# Tuning a minibinder against a helical protein surface

A methionine, with its flexible, hydrophobic side chain, lay on the helical surface chosen as the site for this 64-residue minibinder. The target was a pyridoxamine 5'-phosphate oxidase N-terminal domain-containing protein from Gammaproteobacteria. Nothing was measured in a laboratory: every structure and every outcome here was computed.

Target sequence: MSEAVTTPAVSWGALMEAEPQIAAFGHERLDGRLAYLATIASSGWPRIHPVTTIIAEQRCCVFADAESAKVSHLARSPQCSLHSSLPDSSGSSGEFRIRARVEQLSDLKVRERIEAECNFRPSSKSLLYELLIVEAVMTRYRHGDPHHSRWRPV

Starting binder: VRAIVRFFLKLRAPSKRAARAFYQFLLDTDFSNLSDEEIKRKFVAEMKKSGDPAFKDFSVSDLD

Folding the sequences together gives this model.
């Protein structure tokens, strides 16, 4: 058993319960928006993929084309990182990121409810992943200086 | 703050409008000098203002 199996990874709902203002900050920057997912390729090199993040059913989720590289990476190594997009070059609007372990959601009723929240139509061939949160980091700027708020489930 | 978060987390599939109103309330509100009762009243007011019919008759007593 690797040490990664003992690290708590929890739902978006658990983050909301523990740190509602961090969750609200993250929701504003992720829900229905472009984000960047980092995965571990078979080579061991990191790979970055643009994804659209959906926060619904108290879950942070992404869809991935079943034939895409990110699906094969996540099947081998479920550890990932997700970073919000930055609308400006200064970064002054703030940033949100999580370290996560993915879990594929295969319950069709759950998928239907999540799809109802989407502003796009995911392919029927796409896989749905929940990102279970290992760490969340909110970054705000004051006069160009970053201020980090970190949360990890205990 | 805990009461309103607990209430929201118990909702089964809240509307997108309701969810956005709740998240925006959390972002915009300075809780540091508000009593629990004042927080509840402000939350009720914001959810009613969202226009979601599910909250048309929403009241502080619904948060108990």

The binder initially presented its first two helices to a stretch of the target running from W12 to E28, with outlying contacts at target Q58 and E117. Each step applied swaps to the current lead, the best design up to that point, and was judged against it. All swaps and numbered positions refer to the binder, and target residues are marked as such.

## Step 1: V5P and R12T

V5, in the first helix, rested against target M16 and P20, while the loop residue R12 lay near the like-charged target R113. Predicted binding was far weaker, and the variant could not be placed reliably. Proline lacks the backbone hydrogen that a helix needs, so it may have distorted this contact region, although the swaps were not separated.

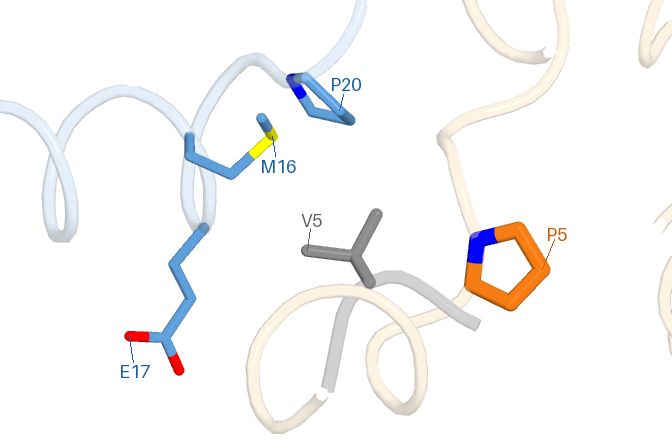
V5P laid onto the earlier design's pose near target M16, E17 and P20, with the old side chain gray, the new one orange and target residues blue. Each close-up shows one of several predicted models, with close polar atoms joined by dashes; a bond that most other predictions lack is treated as absent in the text.

## Step 2: L11E and L26F

L11 was a loop residue with no lasting target contact. L26, in the second helix, touched target M16, P20 and A24 and made a backbone hydrogen bond to target Q21. Predicted binding was essentially unchanged, and the lead stayed. E11 made no contact, and F26 lay against target P20 and Q21. Binder V5 shifted from target M16 to E17 while binder F8 reached target M16, perhaps compensating.

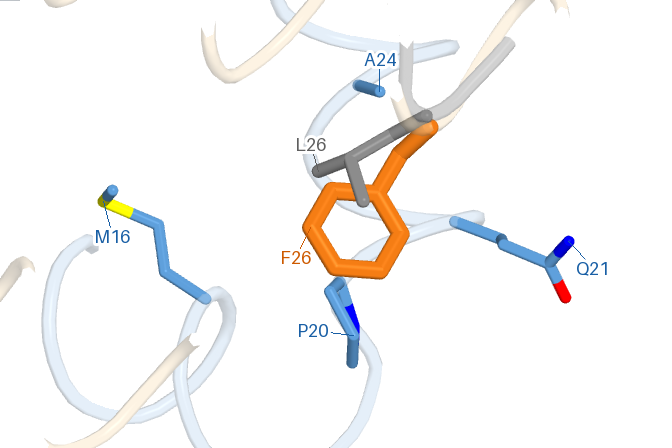
L26F beside target M16, P20, Q21 and A24.

## Step 3: R12Q and L26M

These swaps replaced the arginine near target R113 and the leucine spanning target M16, P20 and A24. The calculation had no real preference, so neither was kept. Q12 made no steady contact, M26 touched only target P20, and binder T29 gained a backbone hydrogen bond to target Q21. Position 26 seemed tolerant of different hydrophobic shapes.

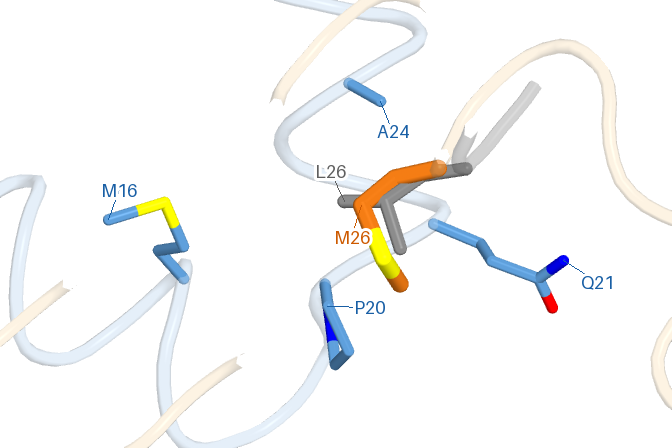
L26M with target M16, P20, Q21 and A24.

## Step 4: F22I and Y23S

In the second helix, F22 leaned on target M16. Y23 hydrogen-bonded to target W12 and touched target M16, A24 and H27. The variant was a poorer predicted binder, with an uncertain placement. Shrinking neighboring aromatic residues together, one to a small polar serine, may have removed too much hydrophobic surface.

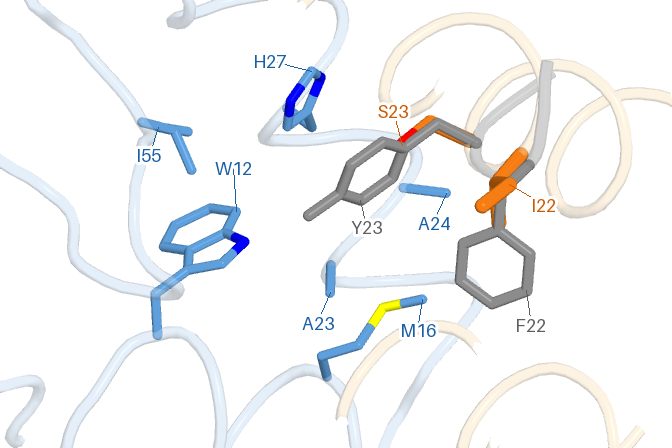
Y23S and F22I among target W12, M16, A23, A24, H27 and I55.

## Step 5: L9D and L27M

L9, in the first helix, contacted target M16, E17 and Q58, with a backbone hydrogen bond to the last. L27, in the second, lay against target A24, F25 and E28. This pair was strongly disfavored by the calculation, and no dependable binding geometry emerged. Aspartate would put negative charge beside a methionine and a glutamate, a plausible penalty, but M27 could also have contributed.

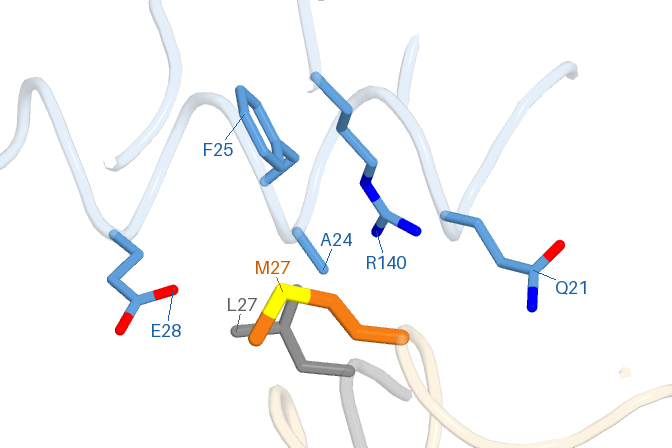
L27M near target Q21, A24, F25, E28 and R140.

## Step 6: K16P and F31Y

K16, in the second helix, touched target E117, and the loop residue F31 touched target Q21. The variant was predicted to bind worse, and its position on the target was unresolved. Proline removed a positive charge near an acidic residue and may have disturbed the helix; the effect of the tyrosine's added hydroxyl was unknown.

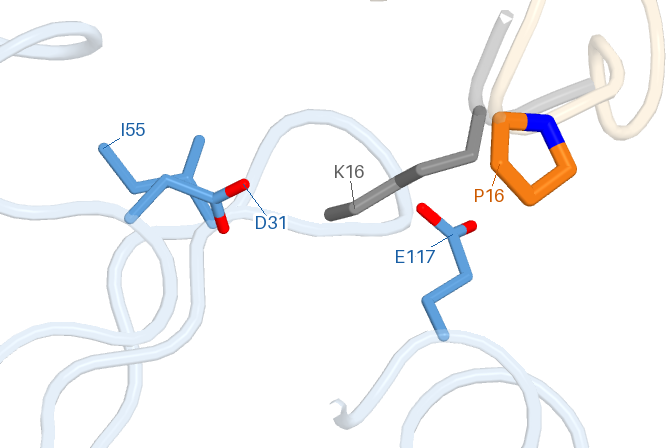
K16P near target D31, I55 and E117.

## Step 7: R12K and Y23V

R12 sat near target R113, and Y23 reached across target W12, M16, A24 and H27. The result was a far better predicted binder and became the current lead.

K12 had no steady contact. V23 retained target A24 and H27 but gave up target M16 and the hydrogen bond to target W12. In this design, binder K16 formed a salt bridge with target D31. A compact hydrophobic residue may have let the helix settle more comfortably. Easing repulsion at position 12 might have helped too, although removing that charge in step 3 had brought no net gain.

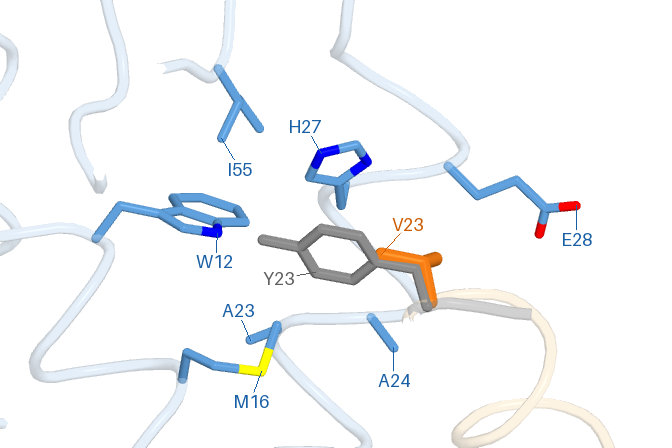
Y23V amid target W12, M16, A23, A24, H27, E28 and I55.

## Step 8: K16E and L27K

Besides its salt bridge to target D31, K16 touched target E117 and hydrogen-bonded to its backbone. L27 still covered target A24, F25 and E28. Predicted binding became much weaker, leaving no trustworthy model of the complex. Either swap could have been responsible: one aimed a negative charge at acidic residues, and the other put a charge on a largely hydrophobic patch.

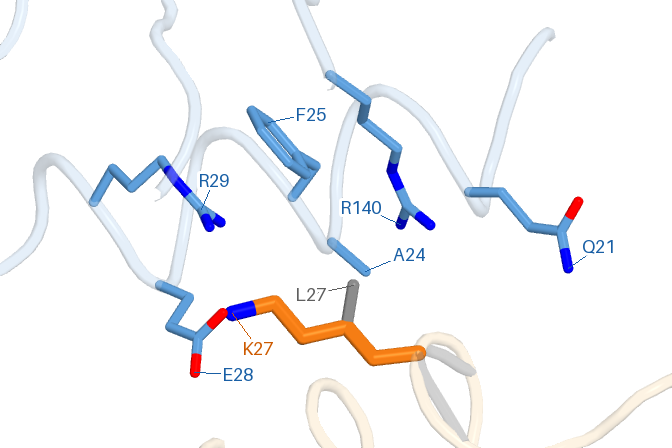
L27K laid onto the earlier design's pose, with target Q21, A24, F25, E28, R29 and R140.

## Step 9: V23Y and N33D

V23 touched target A24 and H27, whereas N33, in a loop, had no persistent partner. The design was predicted to bind far worse. Y23 recovered its hydrogen bond to target W12 and its contact with target M16, and D33 stayed out of contact. Because K12 was still present, this pointed toward valine as the main source of the gain in step 7, though N33D prevented a clean test.

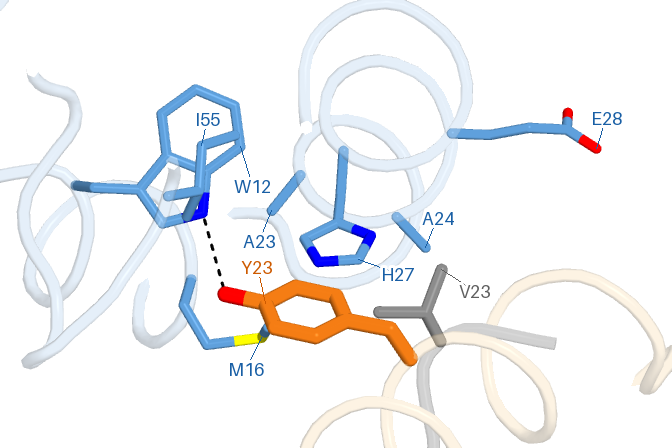
V23Y with target W12, M16, A23, A24, H27, E28 and I55.

## Step 10: A3K and R6G

Both positions lay in the first helix, where A3 had no regular target contact and R6 formed a salt bridge with target E17. Predicted binding held about level, and the lead was retained. Neither new residue engaged the target. The salt bridge appeared dispensable, as charge pairs exposed to water often are.

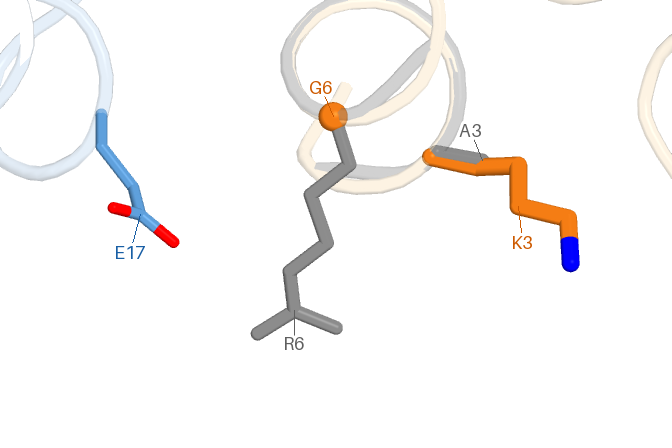
R6G and A3K, with target E17.

## Step 11: L9Y and K16I

L9 sat against target M16, E17 and Q58, and K16 engaged target D31 and E117. The variant was a much poorer predicted binder and could not be positioned with confidence. Tyrosine may have been too bulky for the leucine's place, while isoleucine could supply neither the lysine's charge nor its side-chain hydrogen bond.

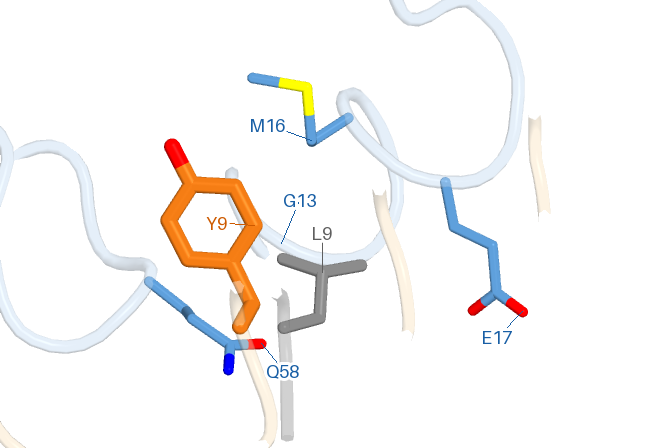
L9Y laid onto the earlier design's pose near target G13, M16, E17 and Q58.

## Step 12: A3K and R41E

Neither A3 nor R41, in the third helix, had a steady target contact. The variant was predicted to bind about as well as the lead and was set aside. Both replacements also stayed clear of the target, which probably explained why even a charge reversal mattered little.

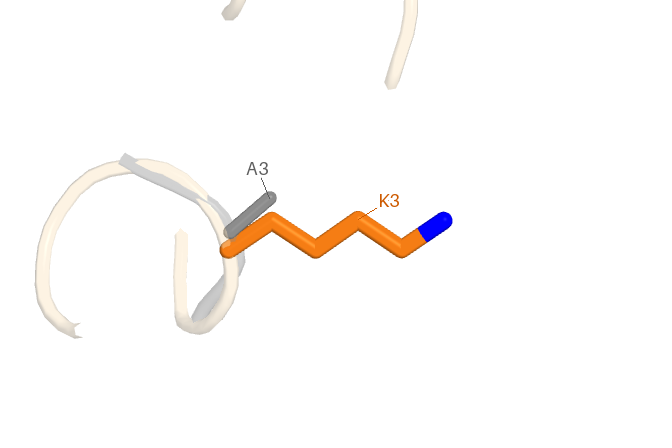
A3K, with no target residue close enough to be drawn.

## Step 13: K16R and F31I

K16 held its salt bridge to target D31, while F31 only grazed target Q21. The calculation heavily disfavored the variant. The binder adopted a different pose, with R16 against the like-charged target R33 and I31 out of contact. Positive charge alone may not have sufficed at position 16, since arginine has a broader tip than lysine, but losing F31 could also have mattered.

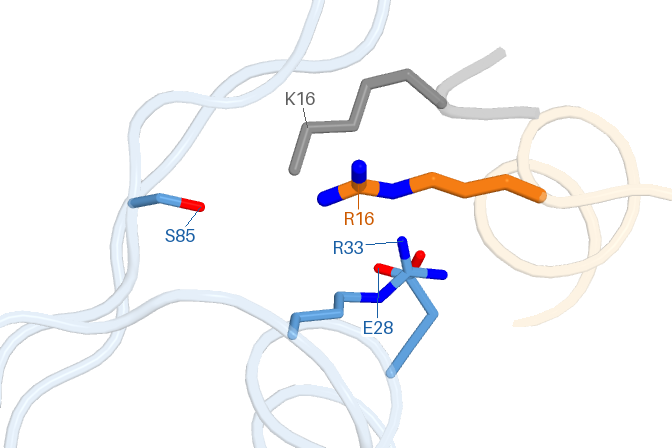
K16R with the old binder laid onto the new pose, near target E28, R33 and S85.

## Step 14: R2F and A19E

R2, in the first helix, and A19, in the second, both lacked stable target contacts. Predicted binding was stronger, and this variant took over as the current lead. F2 rested on target P20, and E19 lay against target H27, although it also approached the like-charged target D31 and E117. Ring-to-proline packing or the histidine contact may have outweighed that repulsion; their shares were not resolved.

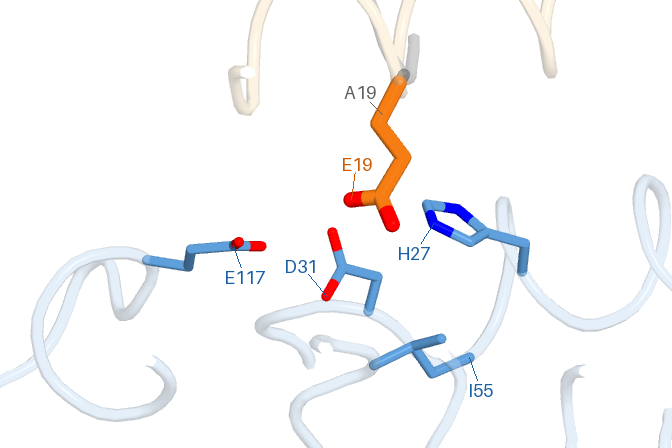
A19E near target H27, D31, I55 and E117.

## Step 15: F2R and V23Y

F2 touched target P20, and V23 touched target A24 and H27. The resulting design was a poorer predicted binder. R2 had no lasting contact, and binder E19 lost its packing against target H27. Y23 again hydrogen-bonded to target W12 and spread over target M16, A23, A24 and H27. As in step 9, the tyrosine's wider reach accompanied a worse prediction, perhaps through crowding, though the loss of F2 was another candidate.

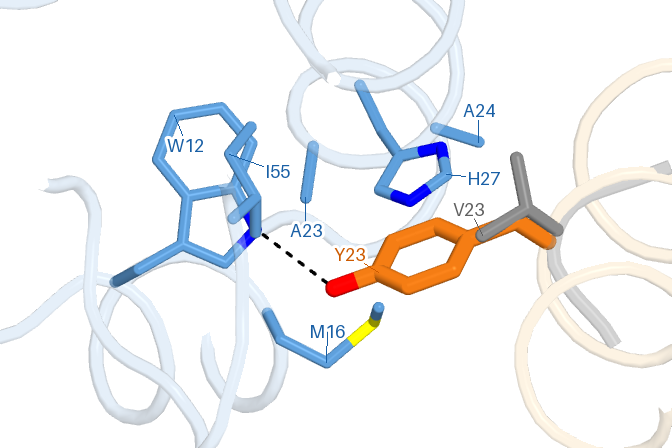
V23Y beside target W12, M16, A23, A24, H27 and I55.

## Step 16: V1F and L27W

V1, at the binder's tip, just brushed target P20, and L27 lay on target A24, F25 and E28. Predicted binding was far weaker, with no reliable arrangement of the chains. Tryptophan may have been too large. Together, the methionine, lysine and tryptophan variants suggested a close fit for leucine here, although each carried a second swap.

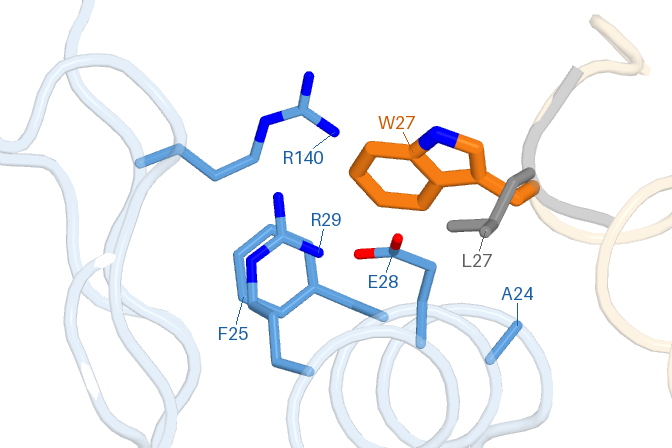
L27W near target A24, F25, E28, R29 and R140.

## Step 17: A3K and D28S

A3 and D28, the latter in the second helix, had no sustained target contacts. The calculation rated the variant about even with the lead, which stayed in place. K3 and S28 found no partners either, consistent with both positions lying outside the interface.

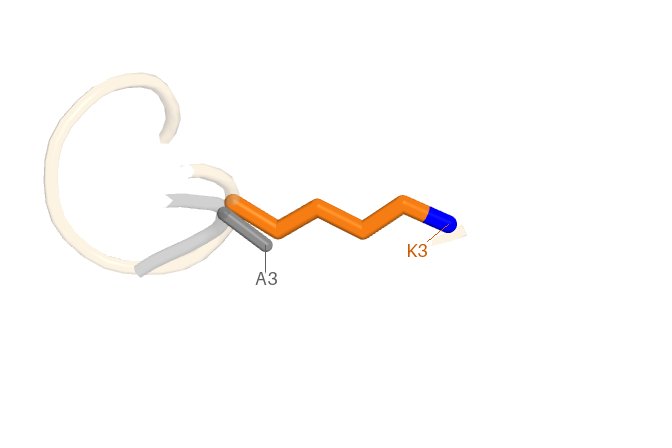
A3K, without any target residue near enough to show.

## Step 18: V1T and A13R

V1 lightly touched target P20, and the loop residue A13 had no steady partner. The variant was predicted to bind better and became the current lead. T1 made no lasting contact, while R13 lay against target R113. Arginines can stack despite their shared charge, but the contacts did not clearly explain the gain, and neither swap was tested alone.

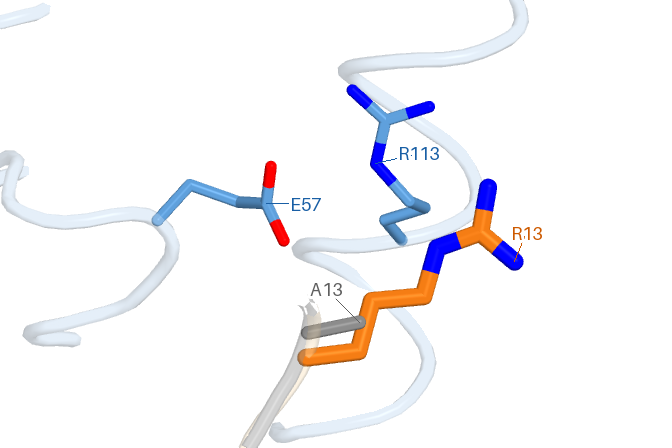
A13R near target E57 and R113.

## The resulting design

The design from step 18 was the best overall, a far better predicted binder than the start, with a confidently modelled interface. It carried V1T, R2F, R12K, A13R, A19E and Y23V.

Final binder: TFAIVRFFLKLKRPSKRAERAFVQFLLDTDFSNLSDEEIKRKFVAEMKKSGDPAFKDFSVSDLD

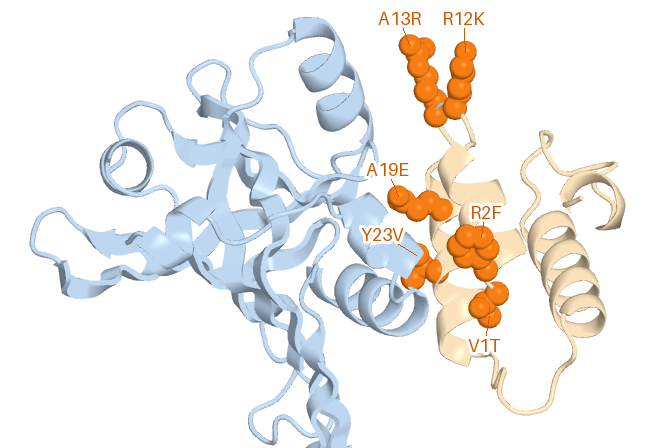
The whole final complex, with the target pale blue, the binder pale orange and side chains that differ from the start as orange spheres.

## What this target wants

The predictions favored a hydrophobic face of modestly sized side chains. Binder V5, L9, F22 and L26 surrounded target M16, with V5 and L26 also covering target P20. Binder V23 and L27 continued that face across target A24, reaching target H27 and F25 respectively, and binder F31 touched target Q21. Compact valine was favored over tyrosine at position 23, despite tyrosine's hydrogen bond, while position 26 tolerated other hydrophobic residues.

At the polar edge, the predictions favored lysine at position 16, which in the final model formed salt bridges with target D31 and E117 and a hydrogen bond to the backbone of target I55. Binder E19 hydrogen-bonded to target H27, and binder R13 met target R113. Both arrived in favored pairs, as did F2, whose contact was not evident in the final interface. Positions 3, 6, 11, 28 and 41 appeared permissive.

Because swaps came in pairs, the cautions remained inferences. The predictions favored avoiding proline in the contacting helices, charge or extra bulk at positions 9 and 27, shrinking positions 22 and 23 together, and any of the tested replacements for K16, even arginine.